Designing a nanobody against a Rhodobacterales thioesterase

A phenylalanine juts from a helix of this Rhodobacterales thioesterase, at a site that mixes greasy side chains with charged ones. The binder is a nanobody, with binding loops CDR1, CDR2 and CDR3. All structures and outcomes here are computed, not measured.

Target, possibly one domain of the protein: MRTYVQTWHCDEMGHMNVRHYLGMFDDAAFVLIAMIGHVTDDTYGWADVQHTLRYLQETPRGTAIVVTSELVKLGGKSMTVLHRMTDAATGDVLAEAETVTVYFDLKARKAAPIPDHFREALQAL

Starting nanobody: EVQLVESGGGLVQAGESLRLSCAASGSSISNYPAGWYRQPPGKQREGVAAIVNGGNSGYAESVKGRFAISKANAKNTVYLQMNSLRPEDTAVYYCKVFRGSLSYWGQGTQVTVSS

Structure prediction before any mutation:
Amino acid sequence: MRTYVQTWHCDEMGHMNVRHYLGMFDDAAFVLIAMIGHVTDDTYGWADVQHTLRYLQETPRGTAIVVTSELVKLGGKSMTVLHRMTDAATGDVLAEAETVTVYFDLKARKAAPIPDHFREALQAL
Amino acid sequence: EVQLVESGGGLVQAGESLRLSCAASGSSISNYPAGWYRQPPGKQREGVAAIVNGGNSGYAESVKGRFAISKANAKNTVYLQMNSLRPEDTAVYYCKVFRGSLSYWGQGTQVTVSS
Repeated sequence: MRTYVQTWHCDEMGHMNVRHYLGMFDDAAFVLIAMIGHVTDDTYGWADVQHTLRYLQETPRGTAIVVTSELVKLGGKSMTVLHRMTDAATGDVLAEAETVTVYFDLKARKAAPIPDHFREALQAL
Repeated sequence: EVQLVESGGGLVQAGESLRLSCAASGSSISNYPAGWYRQPPGKQREGVAAIVNGGNSGYAESVKGRFAISKANAKNTVYLQMNSLRPEDTAVYYCKVFRGSLSYWGQGTQVTVSS
């Protein structure tokens, strides 16, 4: 996922406000799920249960950002994905988010086993 | 409620381009993510492209650099520009809009790419 730091993302010092880091990581997670793990049946879904964020460098206005996603762990009912935000021009790592997401039965309101076709798509990342 | 109607499919030769349109009615889609999905013959529906609120987008690896998703809020329409088409891009293409926990699908448009 590629994006740019806009003026409305920034604080008075011209650096991206921390609230927008999670928003950009959430966008990257949505795109991942939409592409390889999206459910066509509305009785199931994916639910985020944990985020761990690390802010490694300040991100100035006008920075071109790439967010990449890497599968760290695939459980029976859950996945752990590392999202890494990098400066597209320098390659510097700006921030990271580790997200734990569960496959969820919406009717039973509990985690469910990840179907094999999603497991295969996730492993092919 | 949102109704979605896809258009722009058809028969084309490999290497050609098509632009798919997904016209929404009933409600504005300006604040909602959207995606394009495809179902190749005899296969399950797969994700092609998605665009989030705010305009960030992502693509399946097989279409990166060839396809571009966009959303024109003034026209309440989602587009998929498909360049350098290949026979393996042959599928029924579906538009999807994500509104909270609900998903709205179009009926699909056929794209056939001949060699």

Numbering runs sequentially along each chain, not by an antibody scheme. Initially, the nanobody's Pro33, Val52 and Phe98 rest against target Phe30. Its Asn56 hydrogen-bonds to target Thr3 and Asp27, and its framework Tyr37 to the backbone of target Ala34. Each candidate mutates the running best, which begins as this design.

1. What does A50P+G58N+Y59E do to CDR2, where all three original residues graze target Met35? Result: a large predicted loss, with no reliable pose. Proline may distort the backbone, but the three mutations cannot be judged separately.

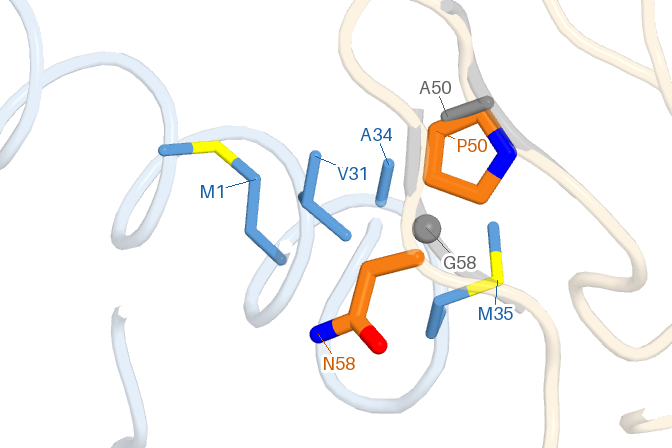
A50P and G58N overlaid on the earlier pose near target Val31, Ala34 and Met35, with old side chains gray, new ones orange and target residues blue. Throughout, dashed lines are the polar contacts of just the one model drawn; the text goes by what most predictions agree on, which may be fewer bonds.

2. How does N56I fare, replacing an asparagine that touches target Met1 and bonds to Thr3 and Asp27? Result: the modelled interaction gets much weaker, and its geometry becomes uncertain. Isoleucine's side chain cannot hydrogen-bond, which probably leaves those polar partners unsatisfied.

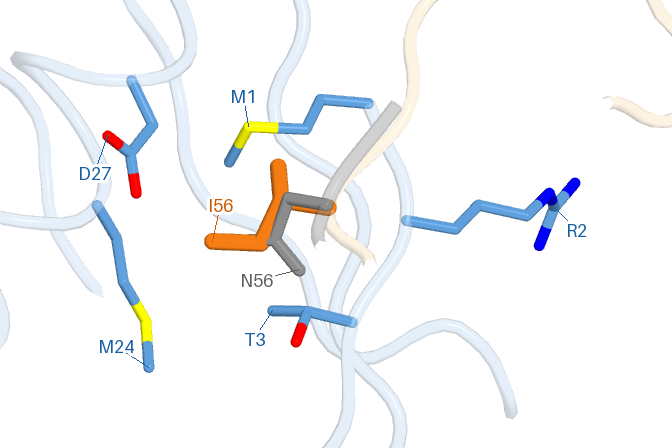
N56I beside target Met1, Thr3 and Asp27.

3. What follows from V52Y, where valine lies against target Asp27 and Phe30? Result: it comes out far behind in the prediction, without a dependable placement. The space is probably too tight for a tyrosine ring.

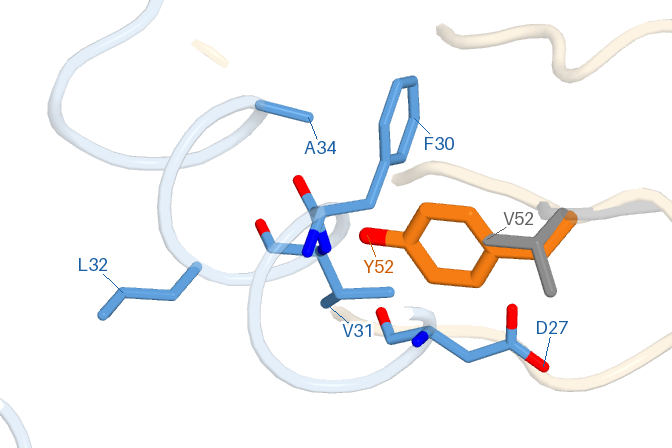
V52Y overlaid on the earlier pose near target Asp27, Phe30 and Val31.

4. Does S103T matter, at a CDR3 serine that brushes target Asp42? Result: it is predicted to be harmless but no help, and is not kept. Threonine grazes target Val39 instead, and a backbone hydrogen bond appears between nanobody Gly47 and target Met35, to no evident benefit.

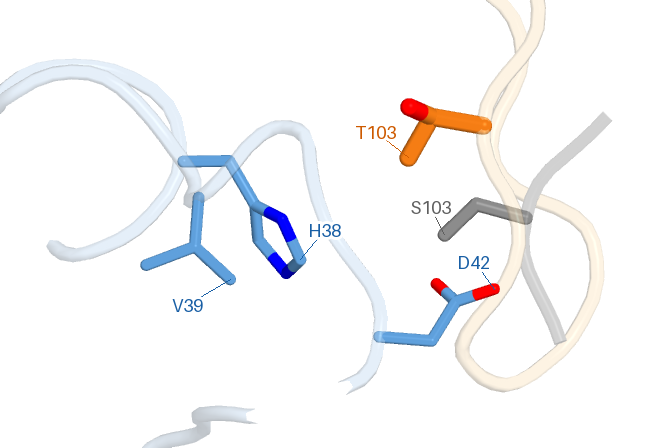
S103T near target His38, Val39 and Asp42.

5. What about A50V, at an alanine that only just reaches target Ala34 and Met35? Result: a predicted gain, and the new running best. Valine settles against target Phe30 and Ala34, and nanobody Phe98 now also meets that alanine. The added methyl groups likely fill a hydrophobic gap.

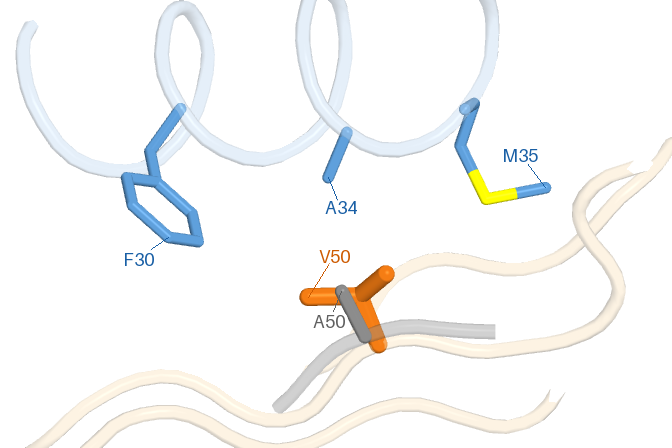
A50V with target Phe30, Ala34 and Met35.

6. How does N56T compare with the asparagine that links target Thr3 and Asp27? Result: the modelled interaction gets weaker. Threonine still touches target Met1 and bonds to Thr3, but loses the bond to Asp27. With the larger drop for isoleucine, this suggests that both polar partners count.

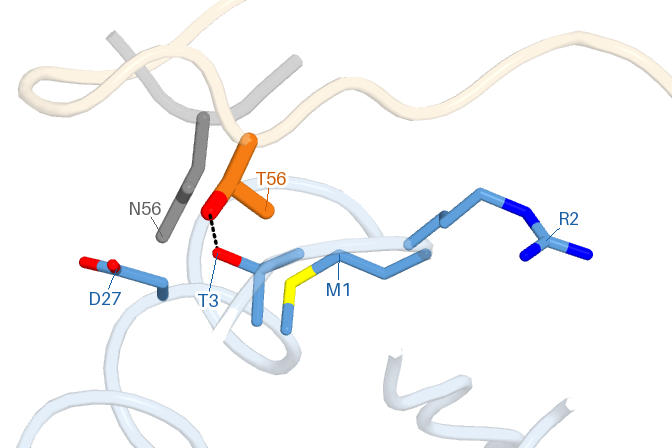
N56T beside target Met1, Thr3 and Asp27.

7. What happens with F98W, where the CDR3 ring sits against target Phe30 and Ala34? Result: it comes out ahead in the prediction and is carried forward. Tryptophan keeps both partners, probably covering them more fully. Nanobody Tyr37 and Arg45 also pick up target His38, and Val50 reaches target Val31.

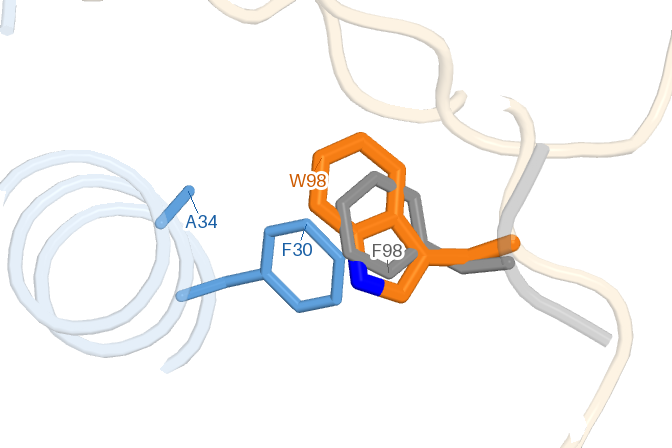
F98W with target Phe30 and Ala34.

8. Where does V50L+G58R+S103R lead? Val50 nestles among target Phe30, Val31, Ala34 and Met35, Gly58 skims target Val31 and Met35, and Ser103 skims target Asp42. Result: a large predicted loss, with no trustworthy pose. Crowding by leucine or by the arginine at 58 is plausible, though neither is isolated.

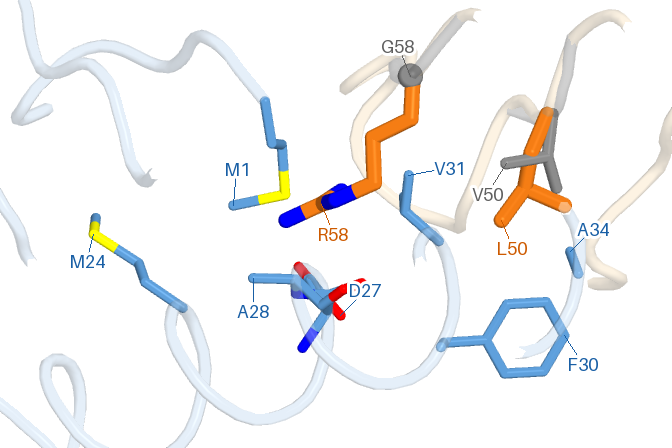
V50L and G58R overlaid on the earlier pose near target Asp27, Phe30, Val31 and Ala34.

9. With tryptophan now at 98, what does V50A do, trimming the valine that lies along target Phe30, Val31, Ala34 and Met35? Result: the reversal is predicted to be harmful. Alanine keeps only faint contact with target Ala34 and Met35, supporting the idea that valine fills a gap.

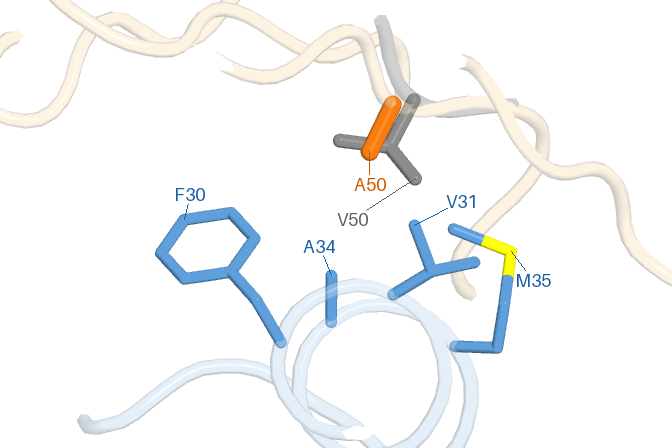
V50A with target Phe30, Val31, Ala34 and Met35.

10. How does G58L+W98I+L102K turn out? Gly58 grazes target Val31 and Met35, Trp98 covers target Phe30 and Ala34, and Leu102 grazes target Asp42. Result: it falls far behind in the prediction, and no clear pose emerges. Losing the ring is one possible cause among three.

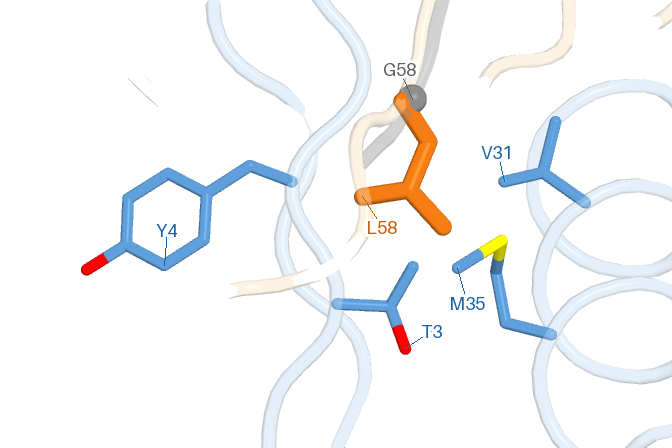
G58L near target Thr3, Tyr4, Val31 and Met35.

11. And W98I alone, at the tryptophan on target Phe30 and Ala34? Result: the modelled interaction gets much weaker, with the pose in doubt. This mutation could by itself account for the previous outcome. Since phenylalanine and tryptophan both fit, the position seems to need a flat aromatic face, not merely something greasy.

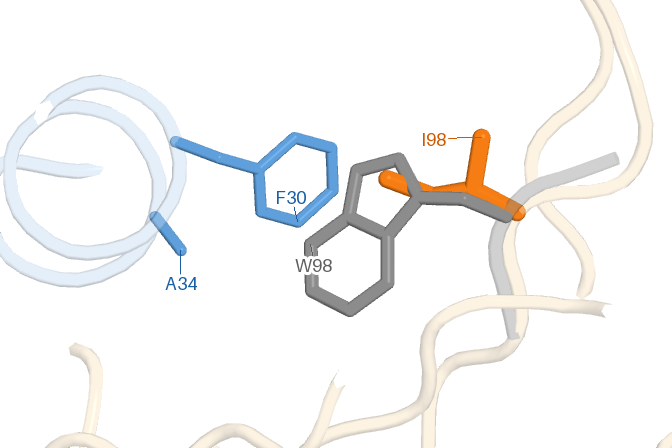
W98I overlaid on the earlier pose near target Phe30 and Ala34.

12. What comes of N53V+Y59L+S103M, at residues lightly touching target Asp27, Met35 and Asp42, respectively? Result: the prediction is essentially unchanged, so the running best stands. Val53 has no lasting contact, Leu59 still grazes target Met35, and Met103 leans on target Asp42. These peripheral positions appear tolerant, though opposing effects could cancel.

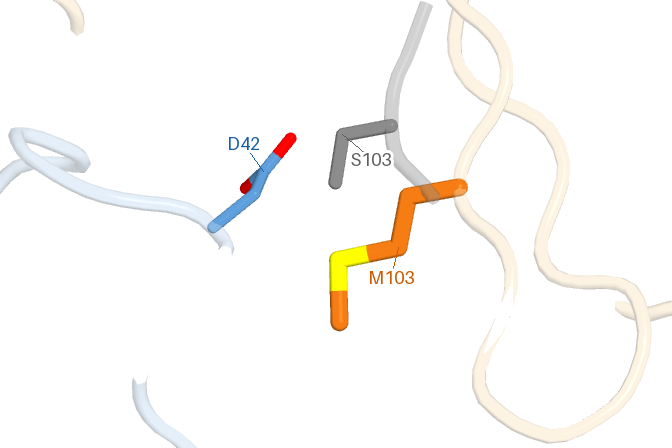
S103M beside target Asp42.

13. What is the effect of Y59F+S101D+S103R? Tyr59 brushes target Met35, both serines brush target Asp42, and Ser101 also brushes target Leu106. Result: a predicted gain, and all three are kept. Asp101 rests on target Leu106 and forms a salt bridge with Arg109, Arg103 lies against target Asp42, and Phe59 remains marginal. Framework contacts also rearrange around target His38 and Val39. Complementary charges likely help, but no single mutation can take the credit.

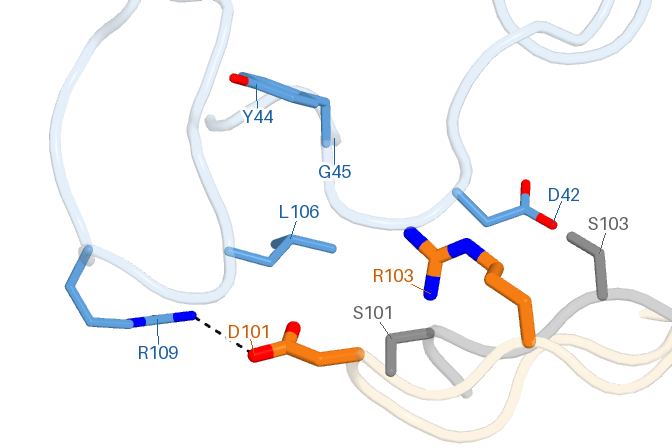
S101D and S103R with target Asp42, Tyr44, Leu106 and Arg109.

14. Does G54S make a difference, at a CDR2 glycine with no regular target contact? Result: it is predicted to be helpful and joins the running best. The new hydroxyl can partner a carboxylate, and Ser54's hydrogen bond to target Asp27 is the likely reason. Nanobody Arg103 also gains a bond to the backbone of target Tyr44, while the framework contacts shift again.

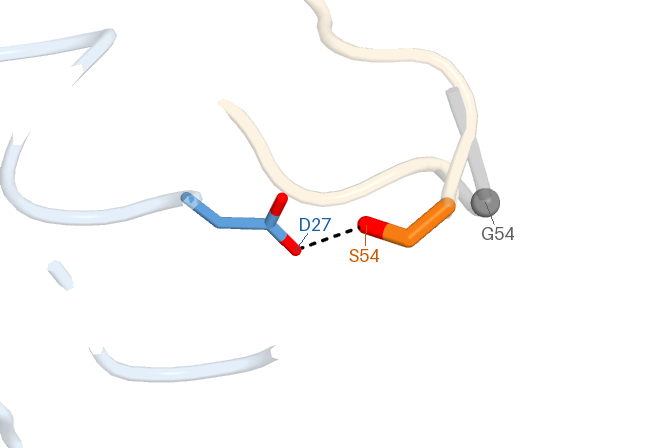
G54S beside target Asp27.

15. What does D101R bring, replacing the aspartate that touches target Leu106 and pairs with Arg109? Result: a predicted loss. Arg101 bonds to the backbone of target Leu106 but puts positive charge near Arg109, and nanobody Arg103 loses its bond to target Tyr44. Trading attraction for repulsion probably explains the drop.

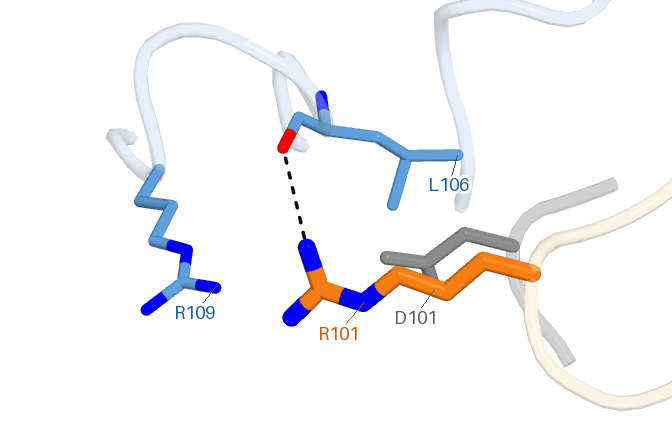
D101R with target Leu106 and Arg109.

16. How does S54D+D101E+R103M perform? Ser54 bonds to target Asp27, Asp101 pairs with target Arg109, and Arg103 meets target Asp42 and the Tyr44 backbone. Result: it comes out behind in the prediction. Glu101 preserves the salt bridge, so suspicion falls on Asp54, a negative charge beside target Asp27, and on Met103, which gives up the backbone bond.

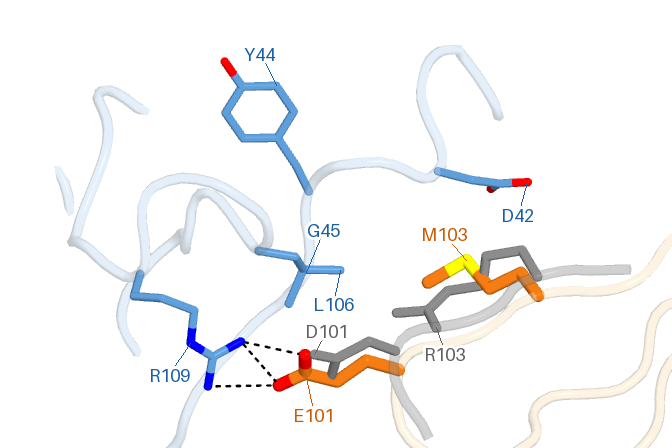
D101E and R103M with target Asp42, Tyr44, Leu106 and Arg109.

17. What about S54D+F59Y+R103S, changing the serine bonded to target Asp27, the ring skimming target Met35, and the arginine at target Asp42 and Tyr44? Result: the modelled interaction gets far weaker. Asp54 again faces a like charge, Tyr59 stays marginal, and Ser103 hardly reaches target Asp42, which also loses its salt bridge with nanobody Lys96. The steeper fall may reflect serine supplying less contact than methionine at 103, though other positions differ too.

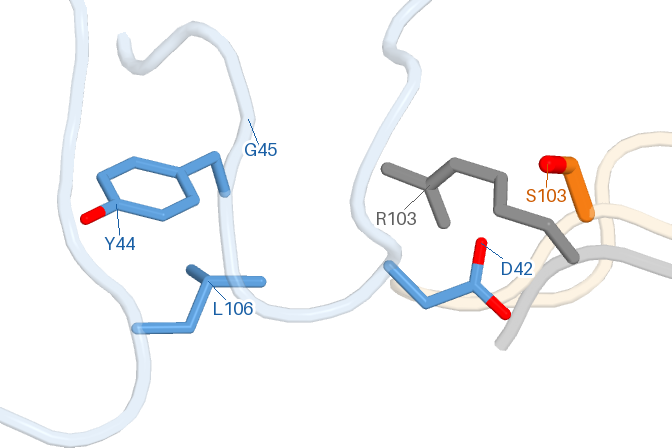
R103S near target Asp42, Tyr44 and Leu106.

18. What does V52L+S57K+R103K do? Val52 sits on target Asp27 and Phe30, Ser57 grazes target Met1 and Val31, and Arg103 engages target Asp42 and Tyr44. Result: the combination is predicted to be harmful. Leu52 keeps its partners, but nanobody Val50 slips off target Phe30 and Ala34. Lys57 only skims target Met1, and Lys103 loses the backbone bond. Leucine may displace its neighbor, and lysine may be a poor stand-in for arginine, but the causes are not separated.

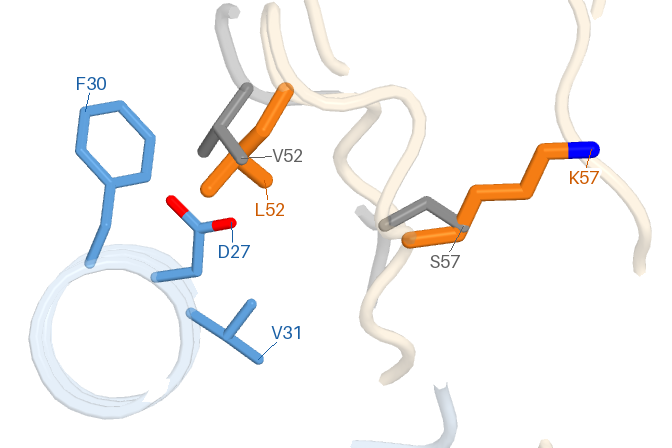
V52L and S57K near target Asp27, Phe30 and Val31.

The overall best is candidate 14, carrying A50V+G54S+Y59F+F98W+S101D+S103R. It comes out far ahead of the start in the prediction, with a confidently modelled interface.

Final nanobody: EVQLVESGGGLVQAGESLRLSCAASGSSISNYPAGWYRQPPGKQREGVAVIVNSGNSGFAESVKGRFAISKANAKNTVYLQMNSLRPEDTAVYYCKVWRGDLRYWGQGTQVTVSS

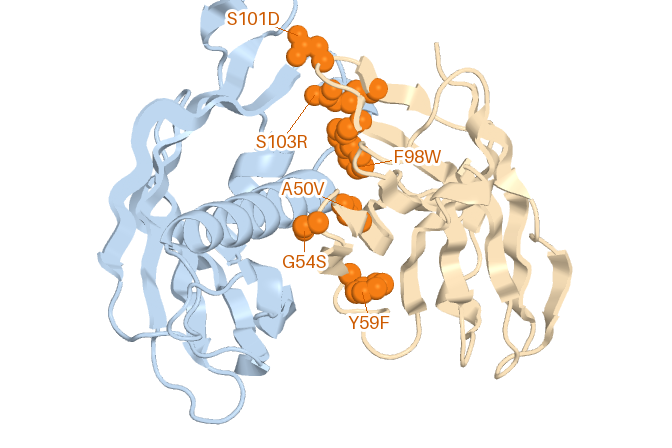
The final complex, with the target pale blue, the nanobody pale orange and side chains that differ from the start as orange spheres.

What does this target want from a binder? The predictions favor a snug hydrophobic cover over target Phe30 and Ala34: an aromatic at nanobody position 98, with tryptophan ahead of phenylalanine, and compact valines at 50 and 52, alongside Pro33. Around target Asp27 and Thr3, they favor neutral hydrogen-bonding side chains, namely the nanobody's Ser54 and Asn56.

In CDR3, they favor an acid at 101 facing target Arg109 and, less certainly, arginine at 103 beside target Asp42. Nanobody Lys96 and Trp105 also engage that aspartate, while Tyr37 and Arg45 hold target Ala34 and Val39, though these four are never varied.

The predictions disfavor tyrosine at 52, alanine at 50, isoleucine at 98, lost hydrogen bonds at 56, and like charges near target Arg109 or, probably, Asp27. Every candidate replacing nanobody Gly58 also fares poorly, but always alongside other mutations, so keeping that glycine is only a precaution.